Designing an antibody Fv against an archaeal SRPBCC protein

The target was an SRPBCC domain-containing protein from a Candidatus Bathyarchaeota archaeon. Its site was a mostly helical surface bordered by loops.

Target sequence: MTTMEFKLTLNAPIETVWHTWTDSKDITNWFSPEAYIDPRMGGPYELYFDPSNHDHQSTKGCKITEIKPRTSLGFQWRGPDMFNETMNDPAPITFVHITFEVDSEKTHITVHHGGWGKGEKWEEAKAWHIRAWEGVLAGLEKYLG

Starting Fv: VH: EVQLVQSGAEVKKPGASVKVSCKASGYVSKLDLFYWVRQAPGQGLEWIGEIITVLTVSNFNEKFKSRATLTVDTSTSTAYLELSSLRSEDTAVYYCARLPDFYYWGQGTLVTVSS VL: DIQMTQSPSSLSASVGDRVTITCKASQNIEYFHAWFQQKPGKAPKGLIRSAPTLESGVPSRFSGSGSGTDFTLTISSLQPEDFATYYCQQLLRMPTTFGQGTKVEIK

Predicted starting complex, target first:
Amino acid sequence: MTTMEFKLTLNAPIETVWHTWTDSKDITNWFSPEAYIDPRMGGPYELYFDPSNHDHQSTKGCKITEIKPRTSLGFQWRGPDMFNETMNDPAPITFVHITFEVDSEKTHITVHHGGWGKGEKWEEAKAWHIRAWEGVLAGLEKYLG
Amino acid sequence: EVQLVQSGAEVKKPGASVKVSCKASGYVSKLDLFYWVRQAPGQGLEWIGEIITVLTVSNFNEKFKSRATLTVDTSTSTAYLELSSLRSEDTAVYYCARLPDFYYWGQGTLVTVSS
Amino acid sequence: DIQMTQSPSSLSASVGDRVTITCKASQNIEYFHAWFQQKPGKAPKGLIRSAPTLESGVPSRFSGSGSGTDFTLTISSLQPEDFATYYCQQLLRMPTTFGQGTKVEIK
């Protein structure tokens, strides 16, 4: 597998869902304790899972690679430190791409996480991220509930 | 090498709650994934759920979602499973394990639910 | 839910026999598969993850193969300590489901 995919229907209008992915304060209600996002092409997409040290357990240095308001969002991904030798060396290797579609009064999103390499360490990284995404996205669903 | 040591056997009545502990003796990262499995007498293995501490998110088998709570105390390297509203069919040995290194399972905790 | 089906449910074998256990997933699980050994009264132990990778300390007589939906555990020359129940597990989707187990008994 070179890409993982998650599909959700969220109980919120598309403007609200877009905001939860692109606003530094809003994203901290469901994804990471702190964030720094500037929602423009090439802007930072930085999620900090350890507020005491932004250089670790974070997407620091990751940038937005695609942004079409209320339609699509793409950004580089940096994995947890335990996957530095695969996901983060010499630079962030994987990427995330999200599509947003109106679904009646709700919003349908598709989350793609691609760029995975091969080998045992990469399989560990993929397995961890599958579990992490399912938990994080369930949290988004609950947040928008 | 990480060893996982679980709390001792419990006998409970239907409707009660049980809290099982699982202490890791080695390094535990905030990103470790702890998961819980049970095995009813003479039966196979059934996954209950898992927790990733840094995300403060637990994933559950839907069967247990309304009755199970998972926590980790990183200061003591101890994971906890709490299961409420116990029924006789919850009688099982409860195991903890962790990822990425799942070779190391806890020794198991027998929970017996009887009137 | 992804169903994991093991074959056989039990088998009888002698020391030195070659033993083969199969595990079939109801959906493509790629490499997200594991094998466990459980002896009576003991916790399961991981043998193989992400087929065919052996866990550290697992004897080389154990081997795993497969991807997608069909997975095999092989014990090339059965030893007395290998009489146990063996489980497969998929790790791709929640709930992460186990096979029903294969009991390997002394003939």
């Amino acid at each position: 597998m070179t890409t993982m995919e998650f599909k959700l229907t969220l109980n919120a209008p598309i403007e609200t869902v877009w905001h939860t992915w692109t606003d530094s304060k809003d994203i901290t209600n469901w994804f990471s304790p702190e964030a720094y996002i500037d929602p423009r092409m090439g802007g930072p997409y930085e999620l900090y899972f350890d507020p005491s040290n932004h250089d670790h357990q974070s997407t620091k240095g990751c940038k937005i690679t695609e942004i079409k308001p209320r339609t699509s969002l793409g950004f580089q991904w940096r994995g947890p430190d335990m996957f530095n030798e695969t996901m983060n060396d010499p630079a962030p290797i994987t990427f995330v791409h999200i599509t947003f579609e109106v679904d009646s009064e709700k919003t349908h999103i598709t989350v793609h996480h691609g760029g995975w390499g091969k080998g045992e360490k990469w399989e560990e990284a993929k397995a961890w991220h599958i579990r992490a995404w399912e938990g994080v996205l369930a949290g988004l669903e609950k947040y928008l509930g | 090498e990480v060893q996982l040591v679980q709390s001792g056997a419990e006998v409970k009545k239907p409707g009660a709650s049980v809290k099982v502990s699982c202490k890791a003796s080695g390094y535990v990262s905030k990103l470790d994934l702890f998961y819980w499995v049970r095995q009813a007498p003479g039966q196979g293995l059934e996954w209950i759920g898992e927790i990733i501490t840094v995300l403060t998110v637990s994933n559950f088998n839907e069967k247990f979602k309304s009755r199970a709570t998972l926590t980790v105390d990183t200061s003591t390297s101890t994971a906890y499973l709490e299961l409420s509203s116990l029924r006789s069919e919850d009688t099982a040995v409860y195991y903890c394990a962790r990822l990425p290194d799942f070779y190391y399972w806890g020794q198991g905790t027998l929970v017996t639910v009887s009137s | 839910d992804i169903q994991m089906t093991q074959s056989p449910s039990s088998l009888s074998a002698s020391v030195g026999d070659r033993v083969t256990i199969t595990c079939k997933a109801s959906q493509n699980i790629e490499y997200f598969h594991a094998w466990f050994q459980q002896k009576p009264g003991k916790a399961p132990k991981g043998l193989i993850r992400s087929a065919p990778t052996l866990e550290s300390g697992v004897p080389s007589r154990f081997s795993g193969s497969g991807s997608g939906t069909d997975f095999t555990l092989t014990i090339s020359s059965l030893q007395p300590e290998d009489f146990a129940t063996y489980y497969c597990q998929q790790l791709l989707r929640m709930p992460t489901t186990f096979g029903q187990g294969t009991k390997v008994e002394i003939k």

Numbering is sequential along each chain. Binder residues are marked heavy or light, and all others belong to the target. At the start, the heavy chain faced Trp128, Arg131, Gly135 and the loop residues Phe49, Gln57 and Pro80, while the light chain faced Glu120, Glu123, Glu124, Ile130 and Glu134. All structures and rankings here were computed, not measured. Each mutant was compared with its parent, the best design up to that point.

1. The first mutant combined heavy N59G + heavy L99V + light R49K. Heavy Asn59 had hydrogen-bonded to the backbone of Arg131 and Gly135, heavy Leu99 had grazed Arg131, and light Arg49 had formed salt bridges with Glu120 and Glu124. The mutant ranked higher and became the parent. Heavy Gly59 made no lasting contact, heavy Val99 packed against Trp128 and Arg131, and light Lys49 kept the salt bridges. The added packing may have outweighed the lost hydrogen bonds, though no substitution could be credited alone.

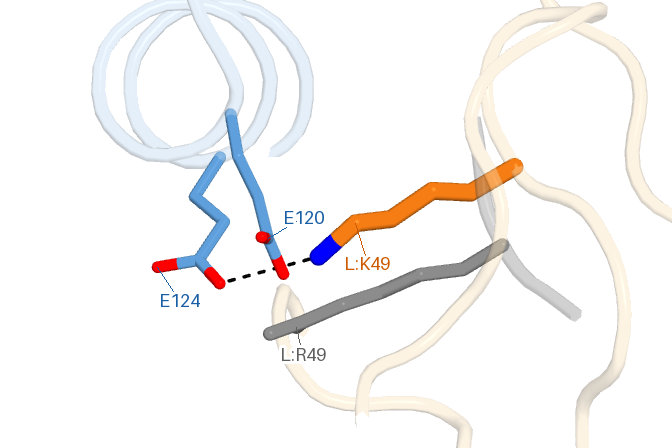
Light R49K beside Glu120 and Glu124, with the old side chain gray, the new one orange and target residues blue. Throughout, dashed lines are the polar contacts of just the one model drawn; the text follows the consensus of the predictions, so the two can differ.

2. Heavy L33F + light T96W replaced two residues that had rested against Arg131. This pair was predicted to bind better and was carried forward. Both new rings stayed against Arg131, with heavy Phe33 also reaching Trp128 and Ala132, and light Trp96 reaching Glu134. Aromatic faces pair well with arginine's flat, charged group, so enclosing Arg131 plausibly helped.

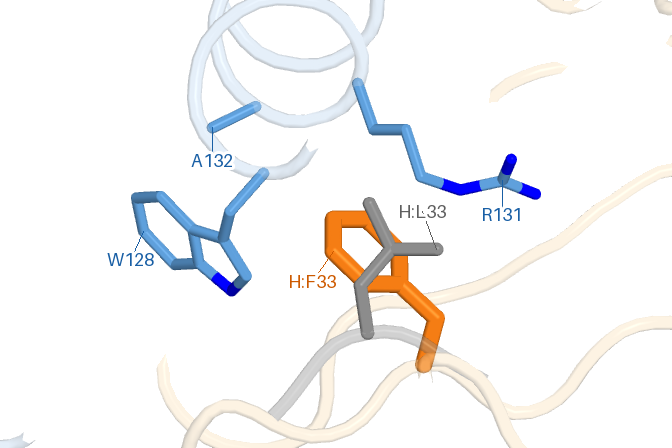
Heavy L33F with Trp128, Arg131 and Ala132.

3. Heavy L31M changed a leucine that had touched Gln57, Pro80 and Trp128 and hydrogen-bonded to Trp128 through its own backbone. The mutant ranked better and took over as parent. Heavy Met31 had the same partners, so the contacts did not explain the gain. Its flexible, unbranched side chain may simply have fitted more comfortably.

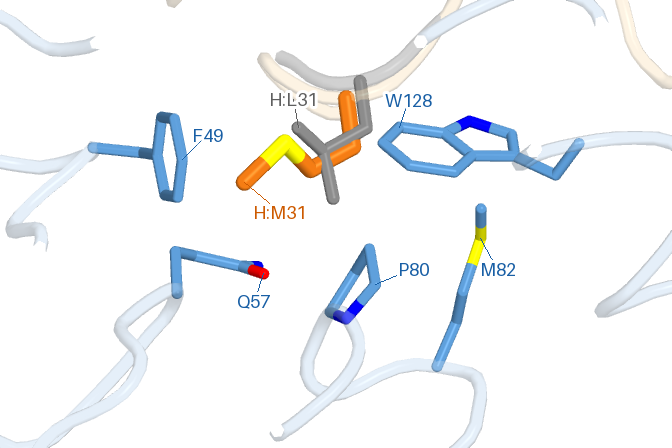
Heavy L31M among Phe49, Gln57, Pro80, Met82 and Trp128.

4. Next came heavy V57G + light M94F. The valine had lain against Gly135, and the methionine against Glu134. The ranking was essentially unchanged, and the parent stayed. Heavy Gly57 only brushed Gly135, while light Phe94 covered Glu134 and Gly135 and made a backbone hydrogen bond to Glu134. Heavy Val54 lost Phe49, so gains and losses may have cancelled.

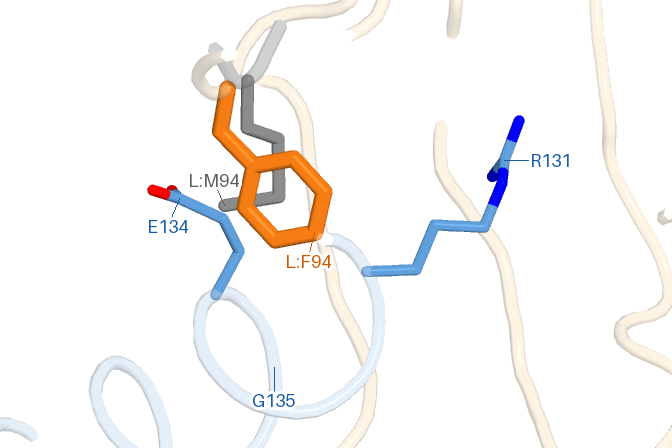
Light M94F near Arg131, Glu134 and Gly135.

5. In heavy V54I + light M94R, the outgoing residues had contacted Phe49 and Glu134, respectively. Predicted binding was far worse, and the mutant was dropped. Heavy Ile54 kept Phe49 and added Gln57, while light Arg94 formed a salt bridge with Glu134 and a hydrogen bond to its backbone. These attractive-looking contacts left the fall unexplained, and either substitution could have caused it.

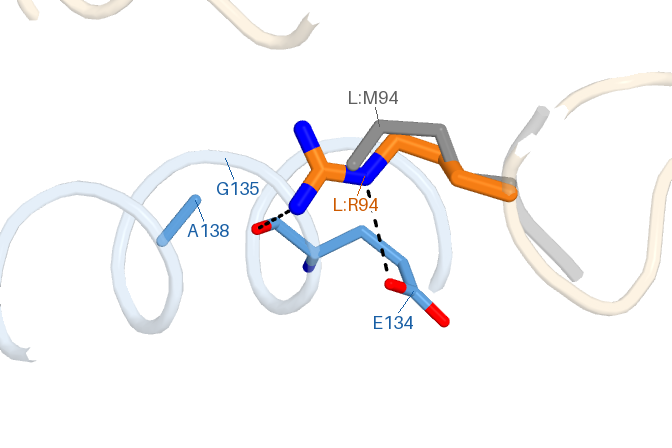
Light M94R with Glu134, Gly135 and Ala138.

6. Heavy S58P replaced a serine in faint contact with Gly135 and Ala138. It ranked lower and was set aside. Heavy Pro58 had no stable target partner, and heavy Leu55 lost Phe49. Proline restricts the backbone and lacks an amide hydrogen, so it may have distorted the CDR-H2 loop.

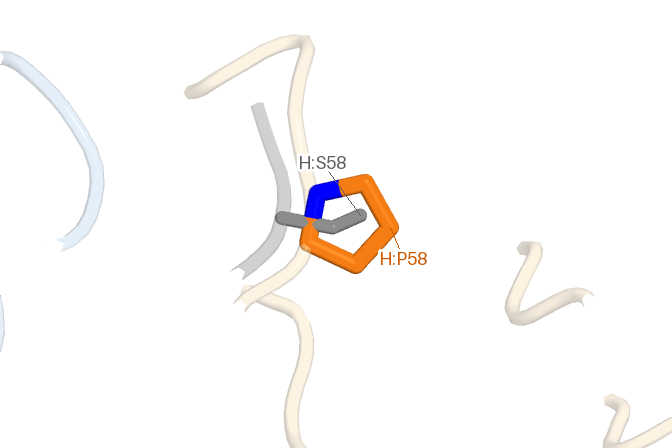
Heavy S58P, with no target residue near enough to be drawn.

7. Light K49R restored the starting framework residue, where the lysine by now only skimmed Glu124. The mutant ranked level with the parent, so lysine remained. Light Arg49 did form a salt bridge with Glu124, but water competes for surface charges, which could explain the lack of benefit.

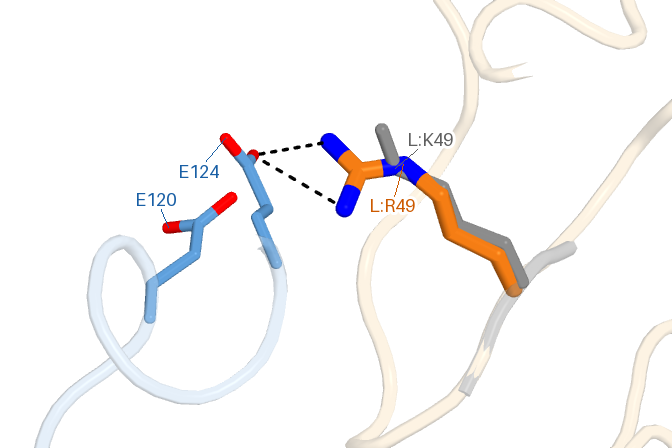
Light K49R beside Glu120 and Glu124.

8. Heavy V57G + heavy V99Y altered valines that had packed against Gly135 and Arg131, respectively. The combination was predicted to bind better and became the parent. Heavy Tyr99 lay against Trp128 as well as Arg131. Heavy Gly57 lightly touched Gly135, Ala138 and Gly139, while heavy Leu55 gained Gly135 and heavy Thr56 hydrogen-bonded to the backbone of Trp30. The ring may have filled space while glycine let CDR-H2 settle, but their contributions were not separated.

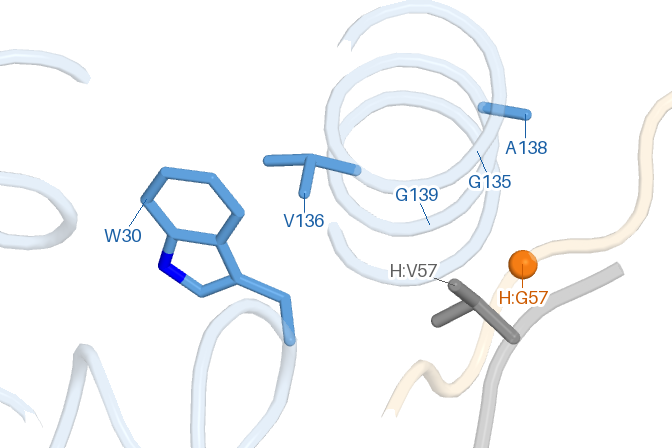
Heavy V57G with Trp30, Gly135, Val136, Ala138 and Gly139.

9. Light T53S trimmed a threonine that had scarcely reached Glu120 and Glu124. Predicted binding stayed about the same, and threonine was retained. Light Ser53 touched Glu120 and hydrogen-bonded to it. As in mutant 7, an extra polar contact at this acidic end of the site seemed to matter little.

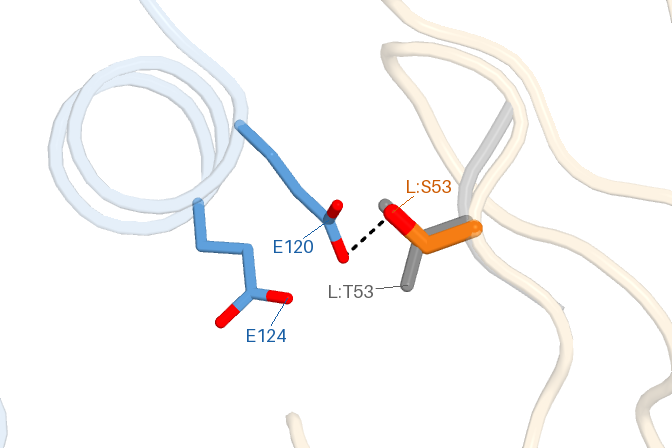
Light T53S near Glu120 and Glu124.

10. This mutant carried heavy F33I + light F32Y + light M94S. Heavy Phe33 had contacted Trp128, Arg131 and Ala132, light Phe32 had covered Lys126, Ala127 and Ile130, and light Met94 had met Glu134. It ranked worse and was not kept. Heavy Ile33 lost Ala132, light Tyr32 held only Ile130, and light Ser94 exchanged packing for a hydrogen bond to Glu134. Reduced nonpolar contact was a plausible cause.

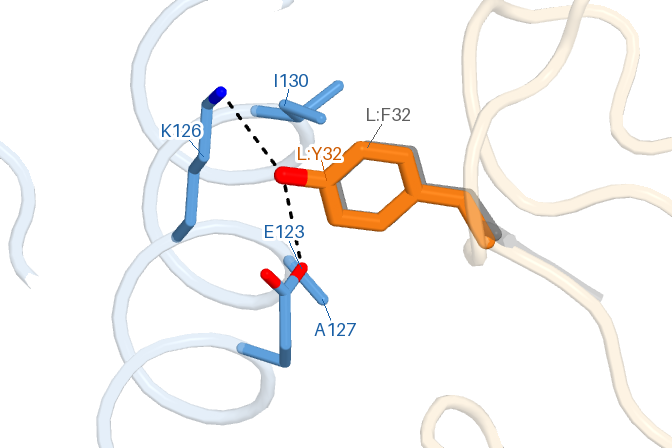
Light F32Y with Glu123, Lys126, Ala127 and Ile130.

11. Light F32Y + light H33L changed the same ring over Lys126, Ala127 and Ile130, along with a histidine lacking any persistent target contact. The mutant ranked below the parent, which stood. Light Tyr32 lost Lys126, and light Leu33 also stayed clear of the target. Further away, heavy Val54 lost Phe49 and heavy Leu55 lost Gly135. Either the added hydroxyl or altered packing inside the Fv might have shifted the fit.

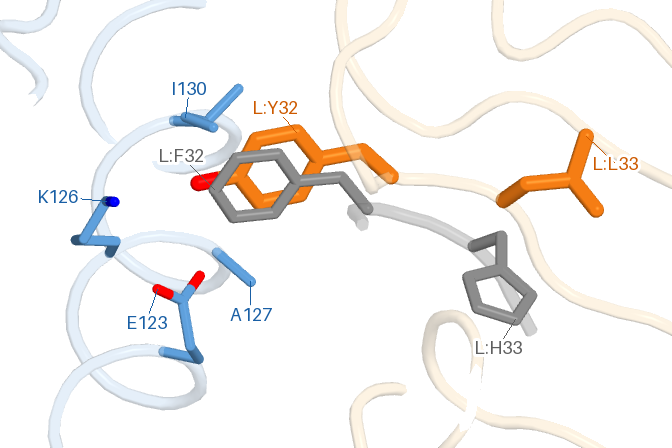
Light F32Y + light H33L, shown with Glu123, Lys126, Ala127 and Ile130.

12. Heavy I52F + light F32Y enlarged an isoleucine that had just reached Trp128 and again changed the ring over Lys126, Ala127 and Ile130. This mutant ranked far lower and was discarded. Heavy Phe52 pressed against Trp128, and light Tyr32 kept the old partners. However, heavy Leu55 lost Gly135, heavy Thr56 lost its bond to Trp30, and light Trp96 lost Ile130. Extra bulk may have displaced neighbors, although the tyrosine could also have contributed.

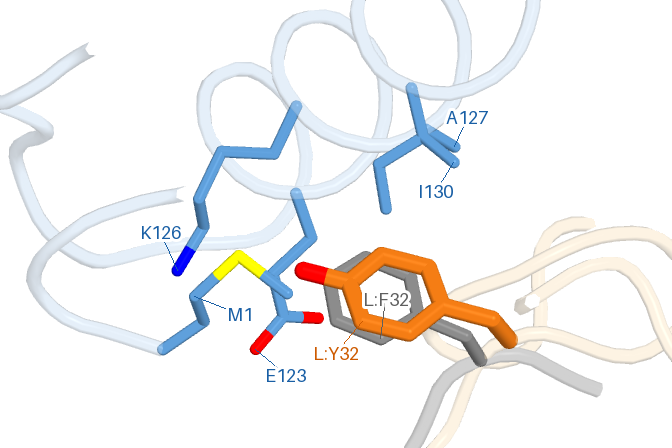
Light F32Y with Met1, Glu123, Lys126, Ala127 and Ile130.

13. Heavy Y99Q + light F32E + light S50P replaced the tyrosine on Trp128 and Arg131, the phenylalanine on Lys126, Ala127 and Ile130, and a serine grazing Ala127. It was predicted to bind far worse, leaving the parent in place. Heavy Gln99 hydrogen-bonded to Arg131 but lost Trp128. Light Glu32 packed only against Ile130 and sat near the like-charged Glu123, while light Pro50 made no lasting contact. Lost aromatic packing and charge repulsion were both likely costs.

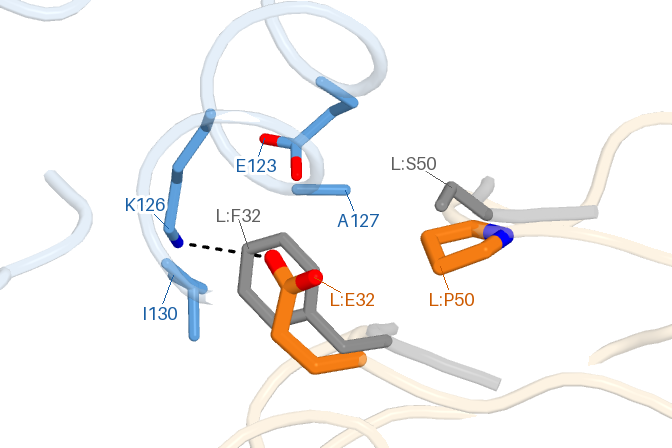
Light F32E + light S50P with Glu123, Lys126, Ala127 and Ile130.

14. Heavy G59N + light F32Y changed a glycine with no regular target partner and the ring over Lys126, Ala127 and Ile130. The pair ranked worse and was not adopted. Heavy Asn59 regained its hydrogen bonds to the backbone of Arg131 and Gly135 and touched Glu134. Light Tyr32 kept the packing and added hydrogen bonds to Glu123 and Lys126. The contacts did not explain the decline, though the new bonds may not have repaid the cost of stripping water from polar groups.

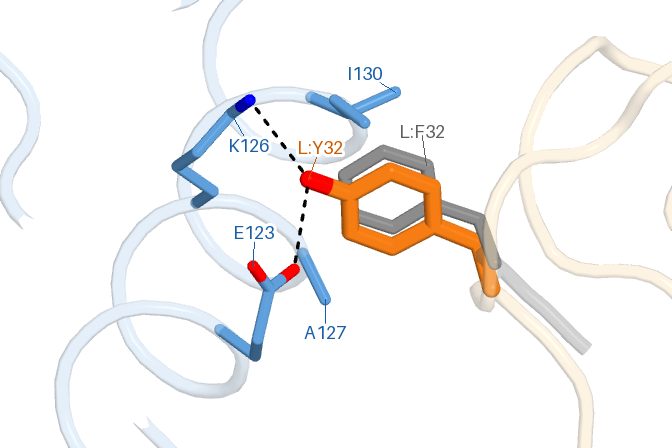
Light F32Y beside Glu123, Lys126, Ala127 and Ile130.

Mutant 8 was the best design overall and ranked far higher than the start, with a confidently predicted interface. It carried L31M + L33F + V57G + N59G + L99Y in the heavy chain and R49K + T96W in the light chain.

Final Fv: VH: EVQLVQSGAEVKKPGASVKVSCKASGYVSKMDFFYWVRQAPGQGLEWIGEIITVLTGSGFNEKFKSRATLTVDTSTSTAYLELSSLRSEDTAVYYCARYPDFYYWGQGTLVTVSS VL: DIQMTQSPSSLSASVGDRVTITCKASQNIEYFHAWFQQKPGKAPKGLIKSAPTLESGVPSRFSGSGSGTDFTLTISSLQPEDFATYYCQQLLRMPWTFGQGTKVEIK

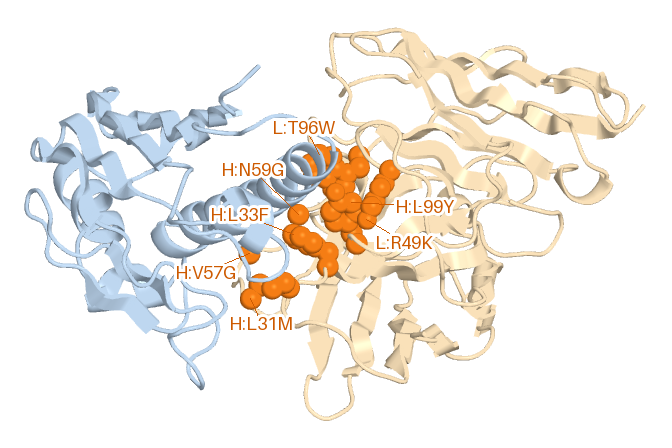
The final complex, with the target pale blue, the binder pale orange and side chains that differ from the start as orange spheres.

The predictions favored an aromatic enclosure around Arg131, formed by heavy Phe33, heavy Tyr99 and light Trp96, with heavy Glu50 supplying a salt bridge. The two heavy-chain rings also covered Trp128, and nearby at heavy 31 methionine was preferred to leucine. In CDR-H2, the favored design placed nonpolar heavy Val54 on Phe49 and heavy Leu55 on the helix, with heavy Thr56 bonded to the Trp30 backbone and glycines at heavy 57 and 59. Light Tyr31 met Glu123, light Phe32 covered Lys126, Ala127 and Ile130, and light Met94 packed against Glu134.

The predictions disfavored proline at heavy 58 and every mutant that replaced light Phe32, although that residue was never changed alone. The steepest falls came with heavy Ile54 plus light Arg94, heavy Phe52 plus light Tyr32, and the mutant that traded aromatic rings for heavy Gln99 and light Glu32 alongside light Pro50. Extra polar bonds to Glu120 or Glu124 brought no clear gain. Overall, the modelled site rewarded well-fitted aromatic and nonpolar packing more reliably than added hydrogen bonds or salt bridges.